The starting design is a 120-residue nanobody with no confidently predicted way of sitting on its target, an archaeal protein containing a polymerase nucleotidyl transferase domain. All structures and outcomes here come from computational prediction, and none has been tested experimentally. Residues are numbered sequentially along each chain, without an antibody numbering scheme.

Target: MDKTANKIDKKTYQLIKKHLKFLKKFKPQKIILFGSRARGEHLEGSDVDLIIISENFQGVEFRERISRAYGLWDKKQNLDIICYTPEEIKKRINQLGIVQQAVKEGIEIKY

Starting design: EVQLVESGGGLVQAGGSLRLSCAASGFIFSSYYFTWYRQAPGKEREWVAAIYEDGRTRYADSVKGRFTISRDNSKNTVYLQMNSLKPEDTAVYYCNVLGFRSEYSPKAYWGQGTQVTVSS

Computed backbone of the complex, before any changes:
Amino acid sequence: MDKTANKIDKKTYQLIKKHLKFLKKFKPQKIILFGSRARGEHLEGSDVDLIIISENFQGVEFRERISRAYGLWDKKQNLDIICYTPEEIKKRINQLGIVQQAVKEGIEIKY
Amino acid sequence: EVQLVESGGGLVQAGGSLRLSCAASGFIFSSYYFTWYRQAPGKEREWVAAIYEDGRTRYADSVKGRFTISRDNSKNTVYLQMNSLKPEDTAVYYCNVLGFRSEYSPKAYWGQGTQVTVSS
């Protein structure tokens, strides 16, 4: 049973379920849902905000990571997706910004 | 509105070559990233090749050395030169462009696809 699904709004999980399966190809150490959908403040049309953490992004240009992880997203909601290596996340977690806020408020997704 | 039109597909014998084109229109170019994907019947769509605005390129392992992606920014057109074609290259090939309005906010546009069939 996927324990992570119990913390995420069920409609949000159904929205992203197929994409989470696709993201397995990056062998991520973590996938974090953040933003309004993680806070439970979202509307049906709200963005999906994800951070993907994978060692396999090492040496890959930042926008190329996003392009590959975006993949075949075909939902009407916008997908905002941020891709870091574990090392990059460690450097950013102690700085004020989107990473620190996302780690603080986010929901780690088991896929 | 952004529109992508693929062309250049067709039937070719194994070992042959095809050149696909993707003509883009209806947008202001900034920081755009062009990608070719392909989808064989009954399979998931797979990433094939990509080209940055500055001309740098990346390829899936299955096509390295055989396929070359290029772009002509004056014509807003991206090409995929496919050499040494194999039956397993048979698929509908899709052009995709990913625009970035901010560092984290991509917007994707897809073409309708062009069929490539490689006979043995």
């Amino acid at each position: 049973m996927d324990k992570t699904a119990n913390k995420i709004d069920k409609k949000t999980y159904q929205l992203i379920k197929k994409h989470l399966k696709f993201l397995k190809k990056f062998k991520p150490q973590k996938i974090i849902l953040f933003g309004s959908r993680a806070r439970g403040e979202h509307l049906e049309g709200s963005d999906v905000d994800l951070i993907i953490i994978s060692e396999n992004f090492q040496g890959v240009e930042f926008r190329e990571r996003i392009s590959r992880a975006y993949g075949l997203w075909d939902k009407k909601q916008n997908l905002d997706i941020i891709c870091y290596t574990p090392e990059e996340i460690k450097k950013r977690i102690n700085q004020l910004g989107i990473v620190q806020q996302a780690v603080k408020e986010g929901i780690e997704i088991k896929y | 509105e952004v529109q992508l039109v693929e062309s250049g597909g067709g039937l070719v014998q194994a070992g042959g070559s095809l050149r696909l084109s993707c003509a883009a229109s209806g947008f202001i170019f900034s920081s755009y990233y062009f990608t070719w994907y392909r989808q064989a019947p009954g399979k998931e769509r797979e990433w094939v090749a990509a080209i940055y605005e500055d001309g740098r390129t990346r390829y899936a392992d299955s096509v390295k050395g055989r396929f070359t992606i290029s772009r002509d920014n004056s014509k807003n057109t991206v090409y995929l030169q496919m050499n040494s074609l194999k039956p397993e290259d048979t698929a509908v090939y899709y052009c995709n462009v990913l625009g970035f309005r901010s560092e984290y906010s991509p917007k994707a546009y897809w073409g309708q696809g062009t069929q490539v069939t490689v006979s043995s």

The first trial puts threonine in place of Ser31 in the binder's CDR1 loop, and tyrosine in place of Leu98 and aspartate in place of Glu103 in CDR3. None has known contacts yet. Predicted binding goes down. The variant also lacks a reliable pose, so contacts cannot say why.

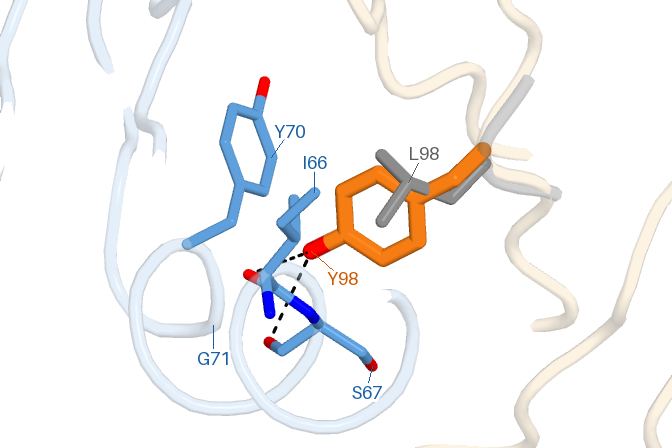
Tyrosine in place of Leu98 near target Ile66, Ser67 and Tyr70, with the old binder overlaid on the new pose (old side chain gray, new orange, target residues blue). Only one of the repeated predictions is pictured each time, with dashes for its possible hydrogen bonds; the text counts only contacts that most of the models share.

Again from the start, CDR3 takes glutamate in place of Phe100 and methionine in place of Glu103. With these in the binder, predicted affinity falls. One mutation adds a charge and the other removes one, but no dependable pose shows which matters.

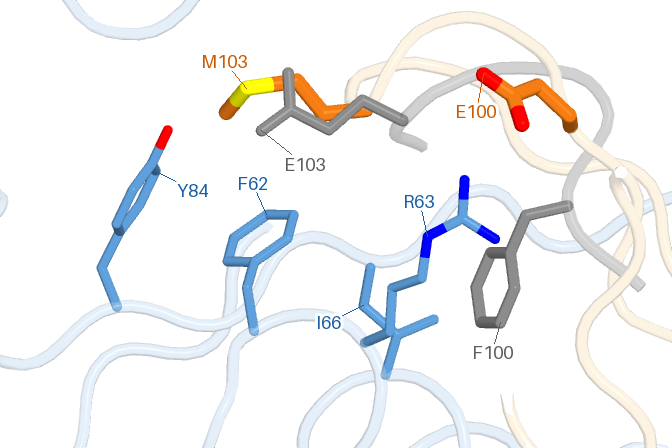
Glutamate at 100 and methionine at 103, with target Phe62, Arg63, Ile66 and Tyr84.

Next come tyrosine in place of Arg58 in CDR2, threonine in place of Leu98 and glutamate in place of Tyr104. The consequence for modelled complex formation is a loss. The binder's placement remains uncertain, and the starting design stays the running best.

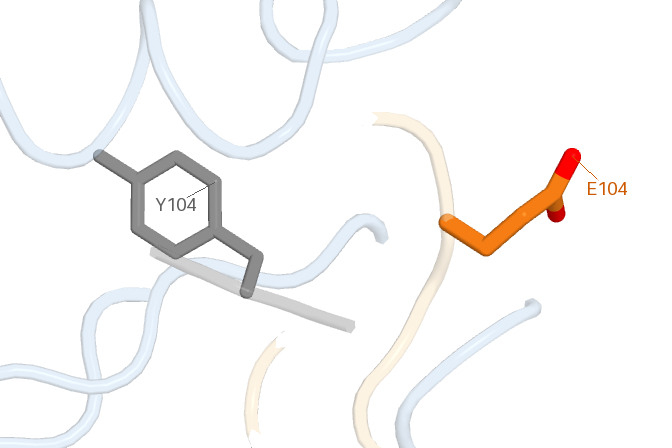
Glutamate in place of Tyr104, with the old binder overlaid on the new pose and no target residue close enough to draw.

The fourth trial puts threonine in place of Tyr52 in CDR2 and phenylalanine in place of Pro106 in CDR3. Predicted binding goes up, and a confident pose appears. Thr52 only grazes the target's Arg63, whereas Phe106 lies against the target's Ile66, Tyr70, Asp80 and Ile81. An aromatic ring suits this largely hydrophobic patch between helix and strand and plausibly anchors the loop, though this trial cannot separate the mutations. Both are carried forward.

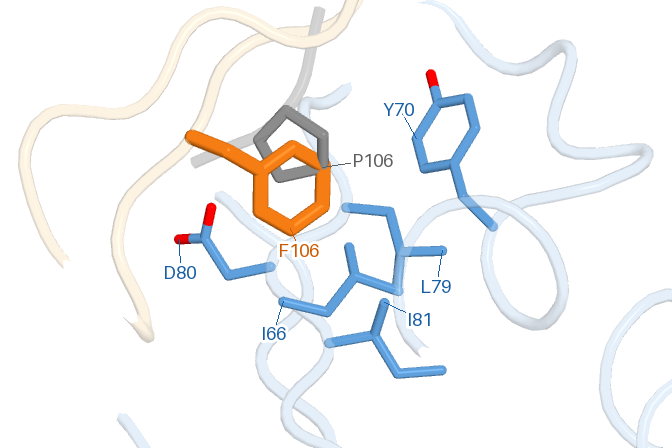
Phenylalanine in place of Pro106, among target Ile66, Tyr70, Leu79, Asp80 and Ile81.

The running best now receives tryptophan in place of Tyr32, phenylalanine in place of Glu103 and serine in place of Lys107. Tyr32 and Lys107 brush the target's Arg63 and Asn78 respectively, while Glu103 rests on its Phe62 and forms a salt bridge with its Arg92. Predicted affinity holds about level, and the mutations are not kept. Trp32 remains marginal, Ser107 makes no lasting contact, and Phe103 keeps only the packing. The salt bridge appears dispensable here, perhaps because ring packing compensates.

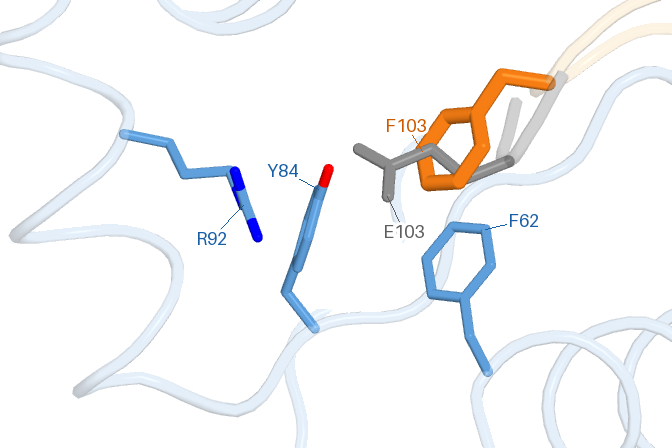
Phenylalanine in place of Glu103, with target Phe62, Tyr84 and Arg92.

The sixth trial tries isoleucine in place of Thr35, leucine in place of Glu103 and aspartate in place of Ala108. Thr35 hydrogen-bonds to the target's Ser67, Glu103 meets its Phe62 and Arg92, and Ala108 sits against its Tyr70. The modelled consequence is a large loss, with no reliable pose. Isoleucine cannot make threonine's side-chain hydrogen bond, and aspartate would press a charge against an aromatic ring. Either could contribute, as could the leucine.

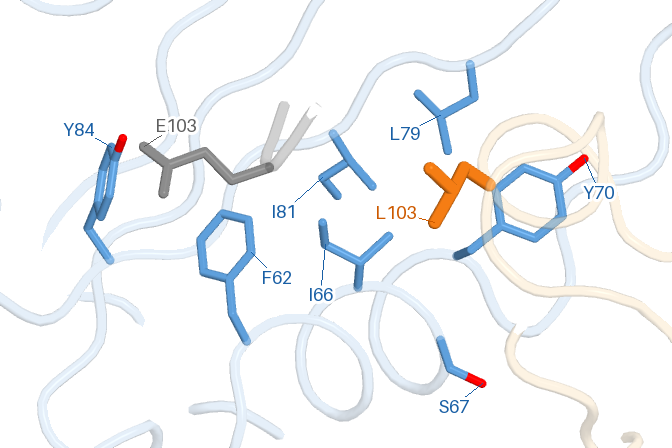
Leucine in place of Glu103, with the variant overlaid on the earlier pose near target Phe62, Ile66 and Tyr84.

Next are leucine in place of Thr52, aspartate in place of Glu103 and serine in place of Phe106. Thr52 skims the target's Arg63, Glu103 pairs with its Arg92, and Phe106 covers the patch around its Ile66 and Tyr70. Predicted binding goes down. Leu52 grazes the target's Glu61, the shorter Asp103 loses the salt bridge, and Ser106 just reaches the target's Asp80. New framework contacts apparently cannot offset the reduced CDR3 packing.

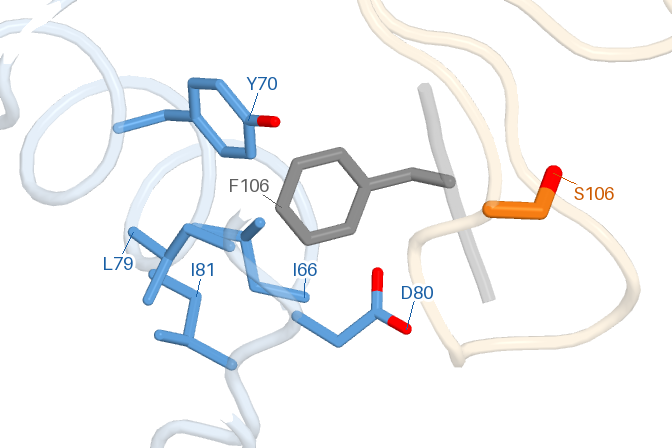
Serine in place of Phe106, with target Ile66, Tyr70, Asp80 and Ile81.

The eighth trial puts lysine in place of Arg58, threonine in place of Leu98 and phenylalanine in place of Tyr104. On the target, Arg58 forms a salt bridge with Glu64, Leu98 rests on Ile66 and Ser67, and Tyr104 lies against Ile82 and Ile98. Predicted affinity falls sharply, and the pose becomes uncertain. Lysine keeps the charge and phenylalanine the ring, so the smaller, more polar Thr98 is a reasonable but unproven suspect.

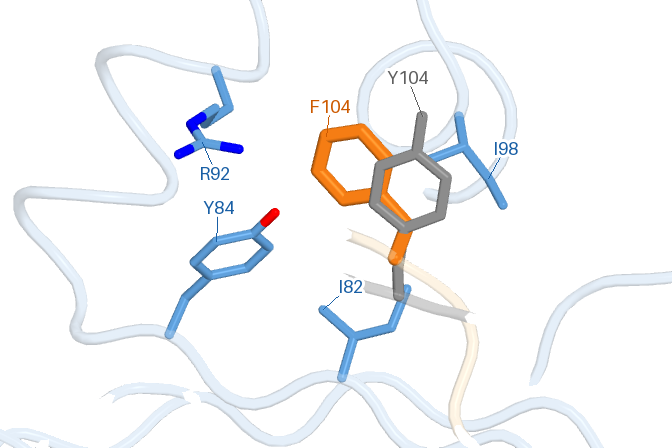
Phenylalanine in place of Tyr104, with target Ile82, Tyr84, Arg92 and Ile98.

The ninth combines glutamate in place of Tyr32, leucine in place of Phe100 and phenylalanine in place of Tyr104. Tyr32 is peripheral, Phe100 presses on the target's Arg63 and Ile66, and Tyr104 on its Ile82 and Ile98. Modelled complex formation shows little difference, so the running best stands. Glu32 stays peripheral, Leu100 has no stable contact, and Phe104 shifts to the target's Phe62. New framework contacts with the target's Gly71 and Trp73 may balance the losses. Evidently Phe104 need not destroy the pose.

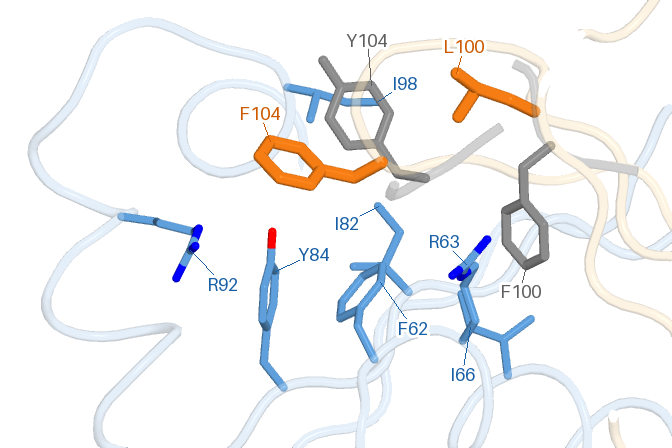
Phenylalanine at 104 and leucine at 100, with target Phe62, Arg63, Ile66, Ile82 and Ile98.

In CDR1, the tenth trial puts aspartate in place of Ser31, asparagine in place of Tyr32 and valine in place of Tyr33. Ser31 hydrogen-bonds to the target's Arg63, Tyr32 grazes it, and Tyr33 covers the target's Arg63, Glu64 and Ser67. Predicted binding goes up, and all three are kept. Asp31 forms a salt bridge with Arg63, while Asn32 and Val33 make little or no contact. The binder's Arg56 also trades an unfavorable approach to Arg63 for a salt bridge with the target's Glu61. Better charge pairing is a likely explanation.

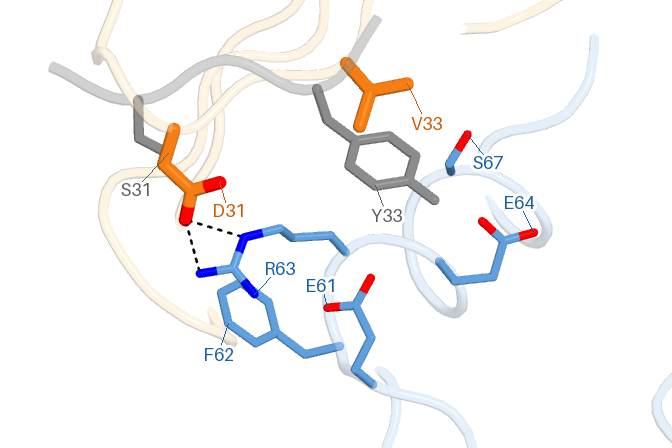
Valine at 33 and aspartate at 31, with target Glu61, Arg63, Glu64 and Ser67.

Then come proline in place of Val33, tyrosine in place of Arg56 and histidine in place of Tyr104. Val33 lightly touches the target's Arg63 and Ser67, Arg56 pairs with its Glu61, and Tyr104 lies on its Ile82 and Ile98. Predicted affinity drops steeply, leaving no trustworthy pose. Losing the arginine's charge could be responsible, as could proline distorting the backbone, and histidine's share is unknown.

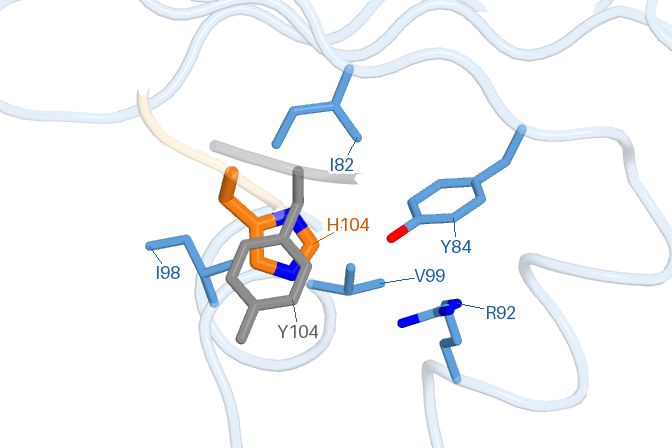
Histidine in place of Tyr104, with target Ile82, Tyr84 and Ile98.

The twelfth trial puts isoleucine in place of Leu98, methionine in place of Glu103 and isoleucine in place of Tyr104. On the target, Leu98 contacts Ser67 and Tyr70, Glu103 engages Phe62, Tyr84 and Arg92, and Tyr104 meets Ile82 and Ile98. The predicted result is a large loss, and the pose is no longer dependable. All three replacements are hydrophobic, which suggests that this surface also demands particular shapes or polar partners.

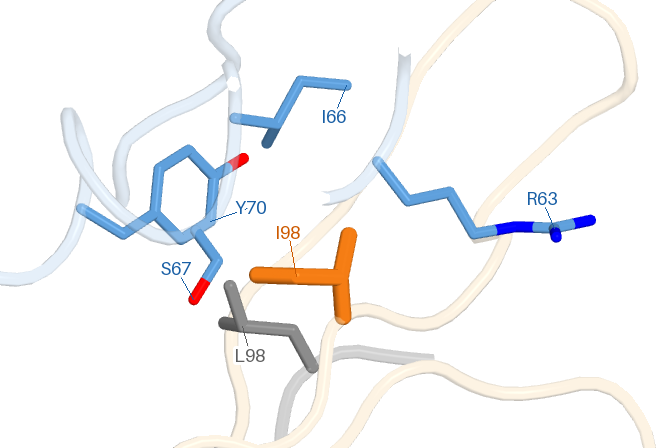
Isoleucine in place of Leu98, with target Arg63, Ile66, Ser67 and Tyr70.

The next mutation comes alone: serine in place of Arg58, which forms a salt bridge with the target's Glu64 but lies near its positively charged Arg68. Predicted binding goes up, giving a new running best. Ser58 hydrogen-bonds to Glu64, and the binder's Thr35 and Tyr37 regain hydrogen bonds to the target's Ser67, although some other contacts lapse. In this setting, serine may help by keeping the acidic partner without the nearby repulsion.

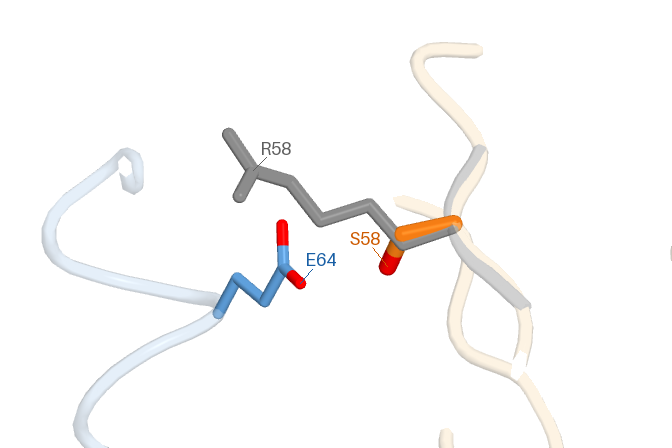
Serine in place of Arg58 beside target Glu64, with the old binder overlaid on the new pose.

The fourteenth trial uses asparagine in place of Asp31, phenylalanine in place of Tyr104 and glycine in place of Phe106. Asp31 pairs with the target's Arg63, Tyr104 rests on its Ile82 and Ile98, and Phe106 covers its Ile66, Tyr70, Asp80 and Ile81. Predicted affinity falls. Asn31 keeps a hydrogen bond, and the binder's Asp54 takes over the salt bridge. Phe104 retains the packing and adds the target's Phe34, but Gly106 scarcely reaches the target's Leu79. The missing ring at 106 is the likeliest cost.

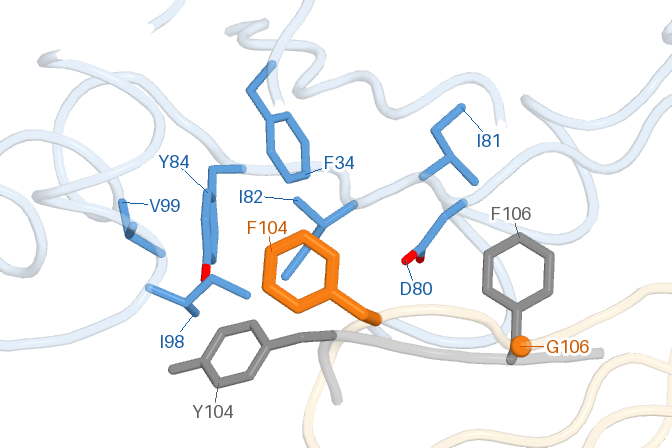
Phenylalanine at 104 and glycine at 106, with target Phe34, Asp80, Ile81, Ile82 and Ile98.

Next, tyrosine in place of Thr52 and arginine in place of Ser58 restore two starting residues, alongside glutamine in place of Tyr104. On the target, Thr52 now rests on Arg63, Ser58 bonds to Glu64, and Tyr104 meets Ile82 and Ile98. The modelled consequence is a gain, and all three are carried forward. Gln104 keeps that packing and adds a hydrogen bond to the target's Tyr84. Tyr52 spans Arg63 and Glu64, and both Arg56 and Arg58 form salt bridges with Glu64. Arg58 again lies near the target's Arg68, so the combined gains probably outweigh that repulsion.

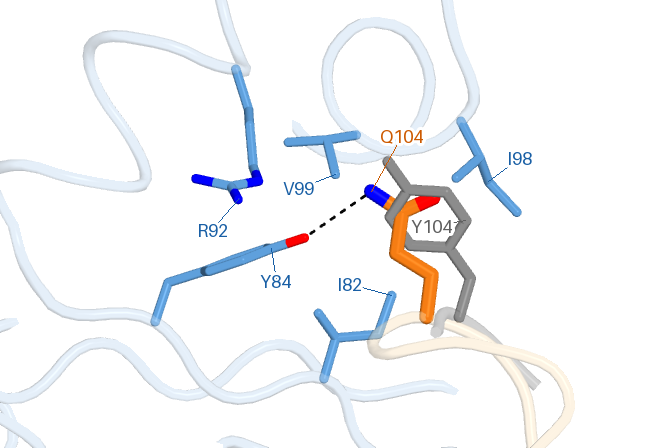
Glutamine in place of Tyr104, with target Ile82, Tyr84, Arg92 and Ile98.

The sixteenth trial puts aspartate in place of Leu98, tyrosine in place of Phe100 and tyrosine in place of Phe106. All three old residues press on the target's Ile66, with Leu98 and Phe106 also against its Tyr70. Predicted binding goes down sharply, and no reliable pose remains. Burying a charge and two hydroxyls in this hydrophobic cluster would probably be costly, though their separate effects are unknown.

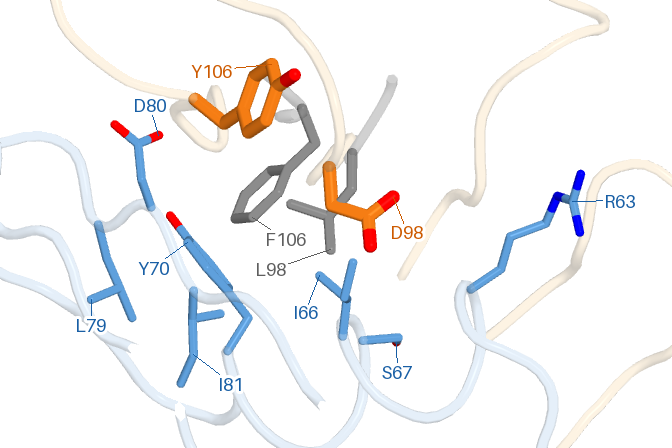
Tyrosine at 106 and aspartate at 98, with the variant overlaid on the earlier pose near target Ile66, Ser67, Tyr70 and Ile81.

The seventeenth makes one mutation, proline in place of Phe106, whose ring contacts the target's Ile66, Tyr70, Asp80 and Ile81. Predicted affinity falls steeply, and the pose is again uncertain. This isolates the advantage of phenylalanine over the starting residue. Since variants with serine or glycine here kept a pose, proline may add an unsuitable backbone constraint to the lost packing.

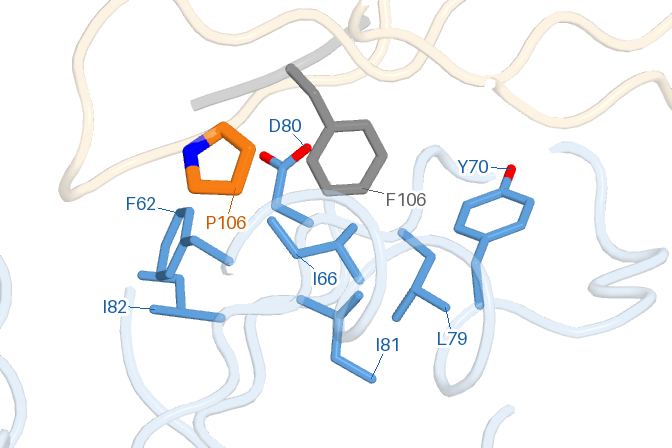
Proline in place of Phe106, with target Ile66, Tyr70, Asp80 and Ile81.

The overall best is the design from the fifteenth trial, which has a confident interface and is predicted to bind far better than the start. It differs from the start by Asp31, Asn32, Val33, Gln104 and Phe106.

Final design: EVQLVESGGGLVQAGGSLRLSCAASGFIFSDNVFTWYRQAPGKEREWVAAIYEDGRTRYADSVKGRFTISRDNSKNTVYLQMNSLKPEDTAVYYCNVLGFRSEQSFKAYWGQGTQVTVSS

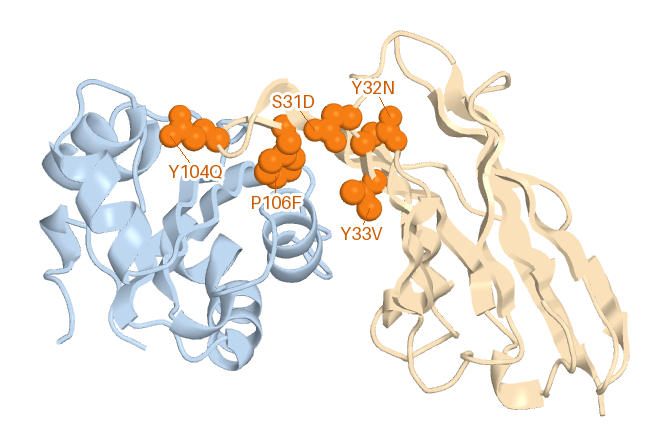
The whole final complex, with the target pale blue, the binder pale orange and side chains that differ from the start as orange spheres.

The predictions favor a binder that covers the target's Ile66 and Tyr70 with hydrophobic CDR3 side chains. Phenylalanine at binder position 106 has the firmest support, joined by Leu98 and Phe100, with Ala108 and the framework's Trp110 also against Tyr70. Every variant replacing Leu98 fares worse, although none changes it alone.

Around this core, the predictions favor matched polar partners. An acid at binder position 31 suits the target's Arg63, Arg56 suits its Glu61 and Glu64, and Tyr52 lies across its Arg63 and Glu64. Position 58 can engage Glu64 through serine or arginine, depending on context. Glu103 and Gln104 combine packing with hydrogen bonds to the target's Tyr84, and Glu103 also pairs with its Arg92. From the framework, Tyr37 reaches the target's Gly71 and Leu72, and Glu44 its Lys18. Position 32 appears tolerant. The main things to avoid are proline at 106 and, on evidence from combined mutations, very small side chains there or added charge in the hydrophobic core.